Designing a minibinder for a bacterial BrnT family toxin

The target is a bacterial BrnT family toxin, with this sequence: MEFEWDDDKSEACLRQRGFDFAYATQVFFDPGRTVLPDDRMIYGEVRYQVYGTVTGRLFVVVFTQRGGRFRIISARKANQREVKRYGRLQN

The starting binder has 87 residues: RRRRSTMTIAEARAAFRAMSPAEREAFVQAQPDKHREEALNFLELLEYSADAEMAERVVRSGLSGLTLEELERMLDEFAEFLRRRAQ

In silico complex, binder last:
Amino acid sequence: MEFEWDDDKSEACLRQRGFDFAYATQVFFDPGRTVLPDDRMIYGEVRYQVYGTVTGRLFVVVFTQRGGRFRIISARKANQREVKRYGRLQN
Amino acid sequence: RRRRSTMTIAEARAAFRAMSPAEREAFVQAQPDKHREEALNFLELLEYSADAEMAERVVRSGLSGLTLEELERMLDEFAEFLRRRAQ
């Protein structure tokens, strides 16, 4: 899998949330990940959310697919409600 | 002193688009530490939702990282932040 993103967004994520988009891409290698469509479009692209575990913590990554690459739009830690709903899905 | 927010998601999205990245970060920094993550999730909701109806639907489904209570709180805080900025 090949990934791309806006470097300024990744740096802001690191500053504000404590991890960057490169770290967040690990969700895509969680065999128990859940991928949902995300109708929050900003003009023209279908987007998805992936819920996946990285080092024992559930993350949520918004992405789109472009020309054989996954473009990372945003990334965050899952909240308690999301952990209850989507956590441990690979078990 | 407690009020219902009158700011709509649509109004908040419009105001968000008029803000610089530095102003958006200032909003986050103005929140108590315990509400910083919800403030970040709120700004992402405004940035990445196609419209106000979609934003509300995503919150109700639990996919935004916010509850409806948190969304209401953030709308109130955002309106207050904008009011102070205009002074």

The site spans target helices carrying K9, R15, R17, R81 and R85, strands carrying L36, Y51 and I73, and a loop from D38 to Y43. The binder meets it mainly through helix 3, helix 4 and the loop that follows. All structures and outcomes here are computed predictions, not laboratory measurements.

Each step mutates the incumbent, the best design so far. Residues belong to the binder unless marked as the target's.

1. What does E37R do in helix 3? It scores far below the starting design, which stays the incumbent. E37 forms a salt bridge with target R17, whereas the variant cannot be placed reliably on the target. Reversing the charge probably turns an attraction into a repulsion between arginines.

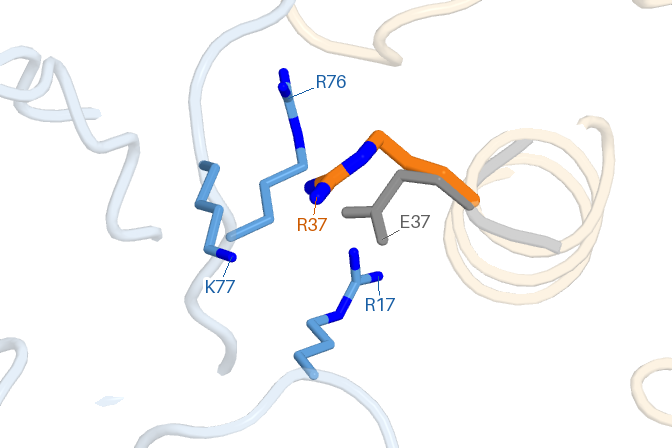
E37R near target R17, R76 and K77, with the variant laid onto the earlier pose, the old side chain gray, the new one orange and target residues blue. Only one of the repeated predictions is pictured each time, with dashes for its possible hydrogen bonds; the discussion ignores those that don't recur across predictions.

2. How does E25M fare in helix 2? It scores below the incumbent and is dropped. Glutamate pairs with target R15, while methionine rests against target Q16 instead. That packing seems a poor trade for a complementary charge.

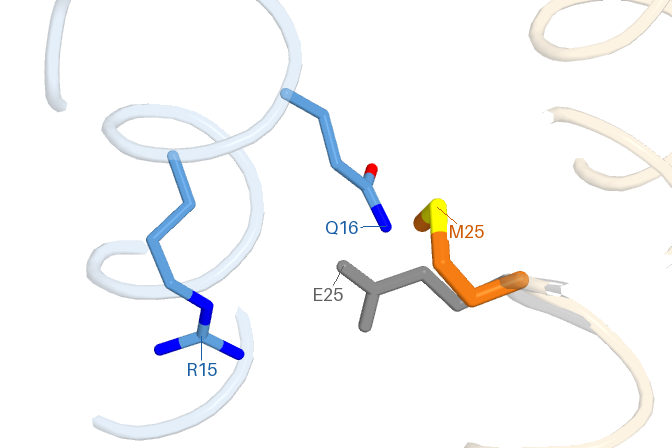
E25M beside target R15 and Q16.

3. What about L40F with L63K? The pair scores below the incumbent, so neither is kept. In helix 3, L40 lies against target Q16 and R17, and phenylalanine extends that contact to target A12 and C13. In the loop, L63 nestles against target L36, Y51 and Y86; lysine exchanges this packing for a salt bridge with target D39, retaining a backbone hydrogen bond to target R76. The backbones of Y48 and S61 lose their bonds to target R47 and R85, respectively. Lost hydrophobic packing may be the cost, but either mutation could be responsible.

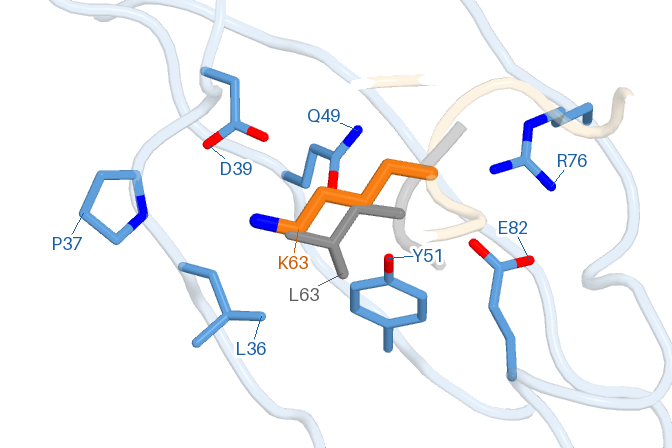
L63K among target L36, D39, Y51 and R76.

4. What happens with Y48E in helix 3? It scores about level with the incumbent, and tyrosine stays. Y48 leans on target I73, hydrogen-bonds to that residue's backbone, and bonds through its own backbone to target R47. Glutamate instead forms salt bridges with target K9 and R47, while S61 loses its bond to target R85. The gains and losses appear to cancel.

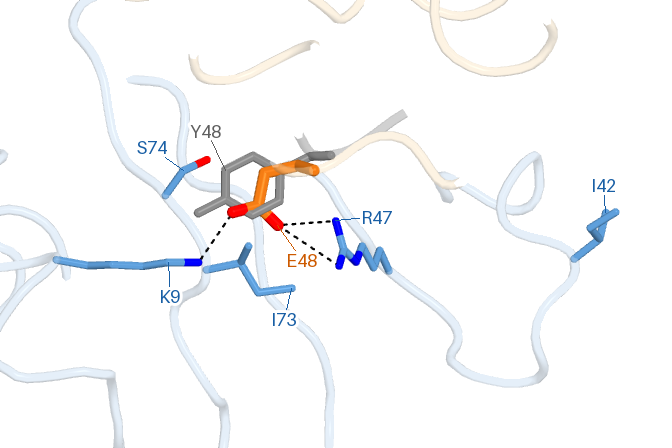
Y48E with target K9, R47 and I73.

5. How do P21K and L63R fare together? They score above the incumbent, and both carry forward. In helix 2, P21 has no stable contact, but K21 forms a salt bridge with target D8. R63 keeps leucine's packing against target L36 and Y86 and its backbone bond to target R76. It adds a salt bridge with target D39 and hydrogen bonds to target Q49 and the backbone of target P37. Packing against target Y51 drops out, as does Y48's bond to target R47. Arginine's long stem and branched polar tip may suit this mixed patch better than lysine does, though P21K could share the credit.

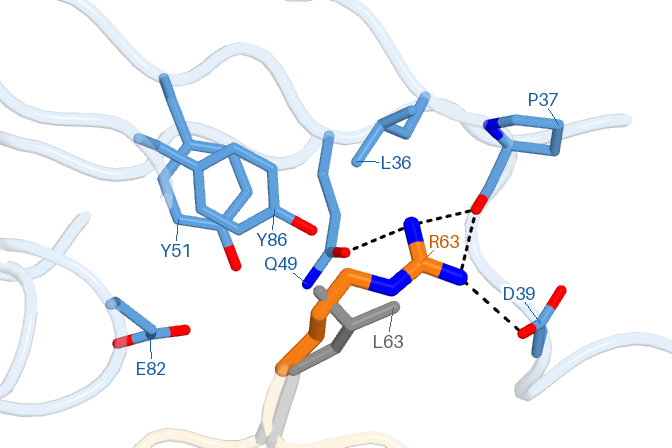
L63R among target L36, P37, D39, Q49 and Y86.

6. What follows from N41Q, V58D and R63N? The variant scores far below the incumbent and is discarded. Beforehand, N41 hydrogen-bonds to target R17, V58 in helix 4 sits against target R40, and R63 holds its network around target D39. Now the binder adopts a different pose: Q41 meets target R76 and N79, D58 grazes target Q80, and N63 lies against that same residue, bonding backbone to backbone. Disturbing several anchors together may explain the move.

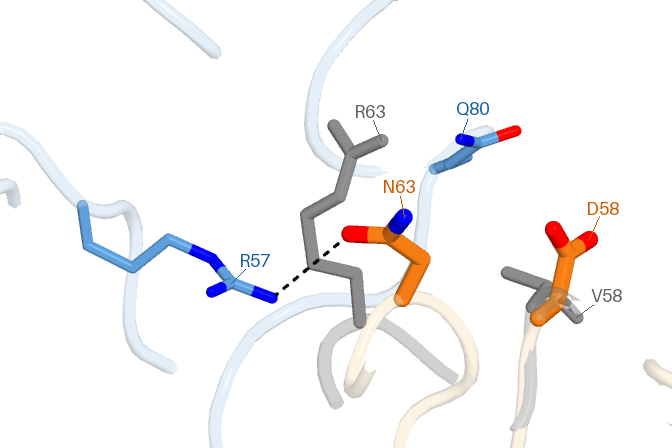
R63N and V58D near target R57 and Q80, with the old binder laid onto the new pose.

7. What do the loop mutations A50I and S64D bring? Together they score below the incumbent, which stands. I50 preserves alanine's backbone bond with target R40 and adds packing against target M41, I42 and Y43. S64 only brushes target R76 and E82, whereas D64 forms a salt bridge with target R40. Elsewhere, M54 settles against target D39 and S49 loses its packing against target R40. These mostly favorable-looking changes do not explain the decline.

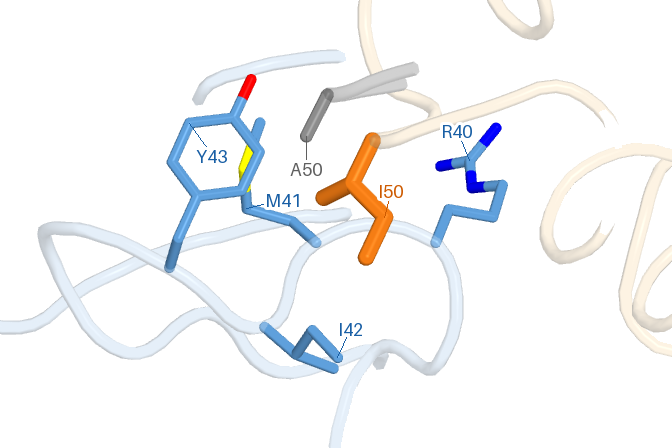
A50I beside target R40, M41, I42 and Y43.

8. How does the design respond to E37D, N41Q and A50G? It scores far below the incumbent, and nothing is kept. E37 and N41 both engage target R17, and A50 bonds to the backbone of target R40; the variant has no dependable pose. Aspartate keeps the charge but is shorter, so reach may matter. The longer glutamine or more flexible glycine could equally be at fault.

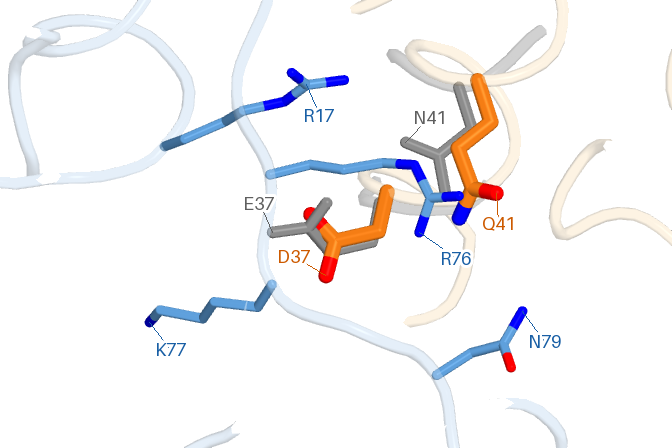
N41Q and E37D with target R17, R76, K77 and N79.

9. What about I9L, E37G and R63E? This set scores far below the incumbent and is rejected. I9 in helix 1 has no lasting target contact, but E37 and R63 pair with target R17 and D39, respectively. No convincing pose emerges afterward, plausibly because glycine removes one charge and glutamate reverses the other.

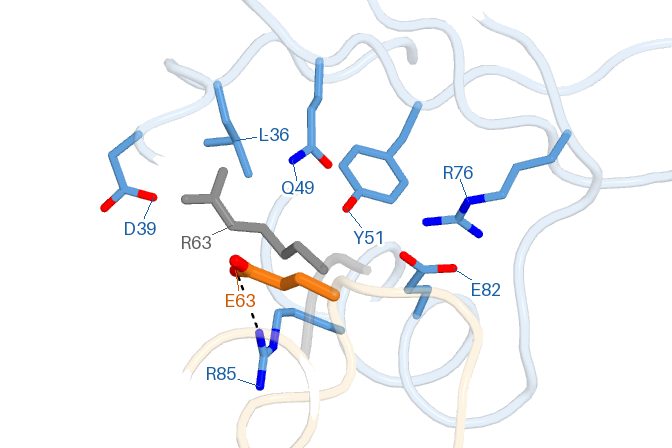
R63E with target L36, D39, Q49 and Y51.

10. Where do L40S and G65D leave the design? It scores far below the incumbent, so both are dropped. L40 covers target Q16 and R17, while G65 in the loop skims target R76, N79 and E82. The variant's placement is uncertain. Serine offers little hydrophobic surface, and aspartate may crowd or constrain the loop, but their effects cannot be separated.

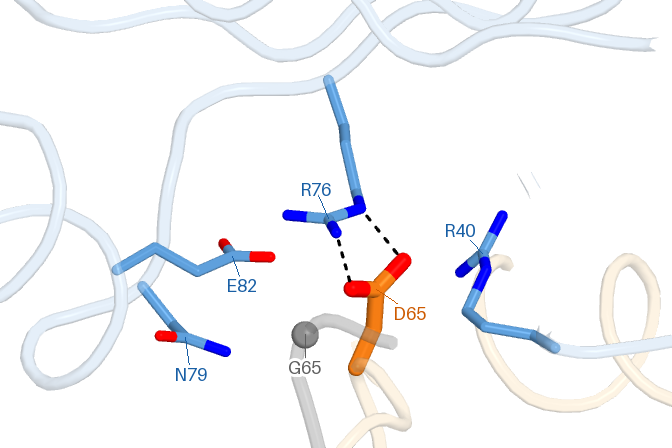
G65D near target R40, R76, N79 and E82.

11. What comes of E37R, N41I and R63K? The combination scores far below the incumbent and is set aside. Without a trustworthy pose, its contacts are unknown. The mutations replace the E37 and N41 side chains that hold target R17, along with the arginine that engages target D39 and Q49. Since E37R alone causes a large drop in step 1, this says little about its companions.

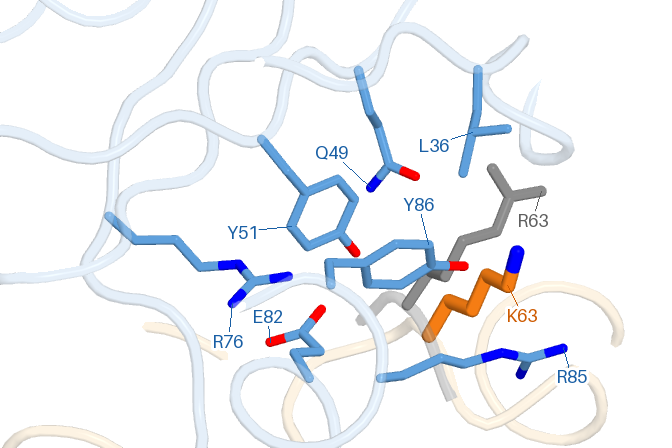
R63K near target L36, Q49, Y51 and Y86, with the variant laid onto the earlier pose.

12. What does E44F do in helix 3? It scores far below the incumbent, and glutamate stays. E44 hydrogen-bonds to target S74 in the incumbent and pairs with target R17 in the starting design. With phenylalanine, the prediction finds no reliable arrangement. A bulky ring that can make neither interaction probably fits this polar spot badly.

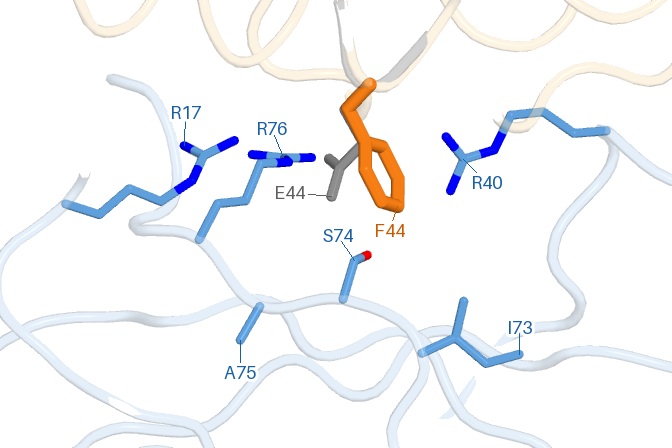
E44F near target R17, R40 and S74, with the variant laid onto the earlier pose.

13. How do E37K and A50K fare? They score far below the incumbent, and neither carries forward. E37's salt bridge with target R17 and A50's backbone bond with target R40 give way to an unresolved pose. Lysine at 37 probably repels target R17, as arginine appears to, although A50K may contribute.

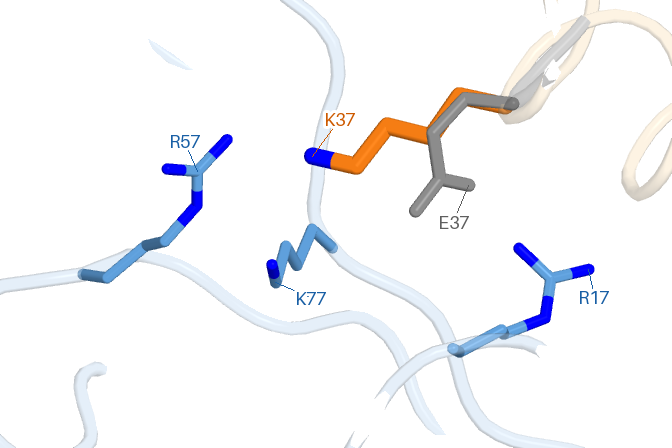
E37K near target R17, R57 and K77, with the variant laid onto the earlier pose.

14. What happens with M54A in helix 4? It scores above the incumbent and takes its place. Methionine makes only glancing contact with target D39 and R40. Alanine tucks against target R40, and binder R57 gains a hydrogen bond to the backbone of target D39. The smaller side chain may let the helix sit closer to this target loop.

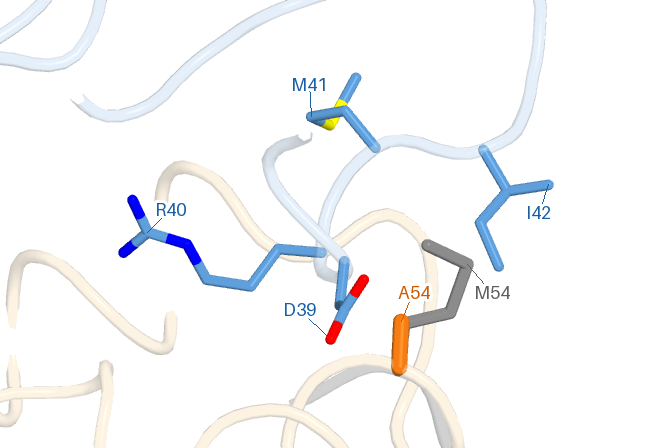
M54A beside target D39, R40, M41 and I42.

15. What about R13M, K34E and Y48Q? The variant scores above the incumbent, and all three mutations are kept. Positions 13 in helix 1 and 34 in a loop make no consistent target contact before or after. Y48 lies against target I73 and S74, hydrogen-bonding to target K9 and the backbone of target I73. Q48 instead rests against target R40 and hydrogen-bonds to it and to target S74, which loses its bond with E44. Glutamine's ability to both donate and accept hydrogen bonds may help, but indirect effects of the other mutations remain possible.

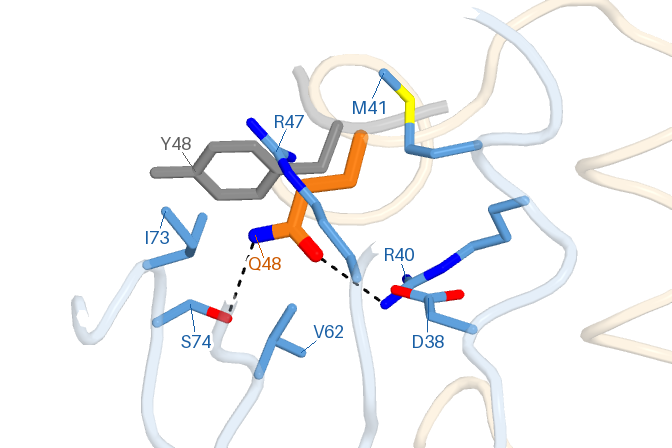
Y48Q among target R40, R47, I73 and S74.

16. How does the design respond to Q48F and R63E? It scores far below the incumbent, which is retained. Q48 engages target R40 and S74, and R63 spans the patch around target L36, D39 and Y51. The variant docks differently, with F48 against target R81 and E63 hydrogen-bonded to target Q80. Repulsion from target D39 could disfavor the old pose, as could the loss of glutamine's hydrogen bonds.

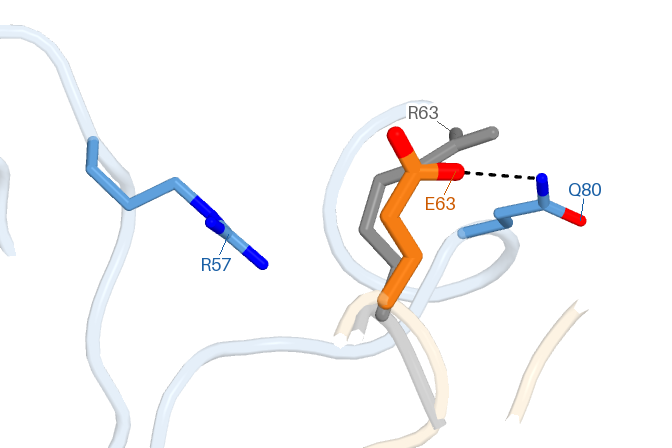
R63E near target R57 and Q80, with the old binder laid onto the new pose.

The best design is the one from step 15, carrying R13M, P21K, K34E, Y48Q, M54A and L63R. It scores far above the start, and its interface is predicted with confidence.

Its sequence is: RRRRSTMTIAEAMAAFRAMSKAEREAFVQAQPDEHREEALNFLELLEQSADAEAAERVVRSGRSGLTLEELERMLDEFAEFLRRRAQ

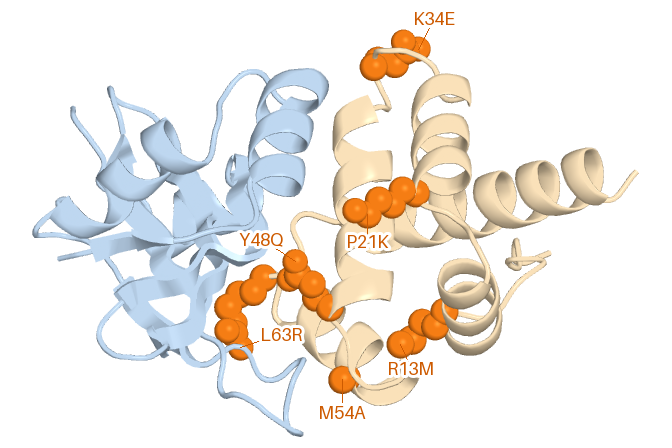
The whole final complex, with the target pale blue, the binder pale orange and side chains that differ from the start shown as orange spheres.

The predictions favor acidic side chains facing the target's basic helix: E25 for target R15, E37 and E44 for target R17, and E47 for target K9. Single mutations support glutamate at 25, 37 and 44, while 47 is untested. L40 and N41 complete the contact around target R17 with packing and a hydrogen bond.

Near target R40, they favor a small alanine at 54, with A50 and V58 close by and binder R57 reaching target D39. Position 48 accommodates tyrosine, glutamate or glutamine, all capable of hydrogen bonding, with glutamine in the best design. At 63, arginine appears best suited, combining packing against target L36, Y51 and Y86 with polar bonds to target D39 and Q49, though it is never changed alone.

The predictions argue most directly against a positive charge at 37, phenylalanine at 44 and methionine at 25. Combined mutations also caution against glutamate or asparagine at 63, and against assuming that extra packing from bulkier residues at 40 or 50 will improve predicted binding.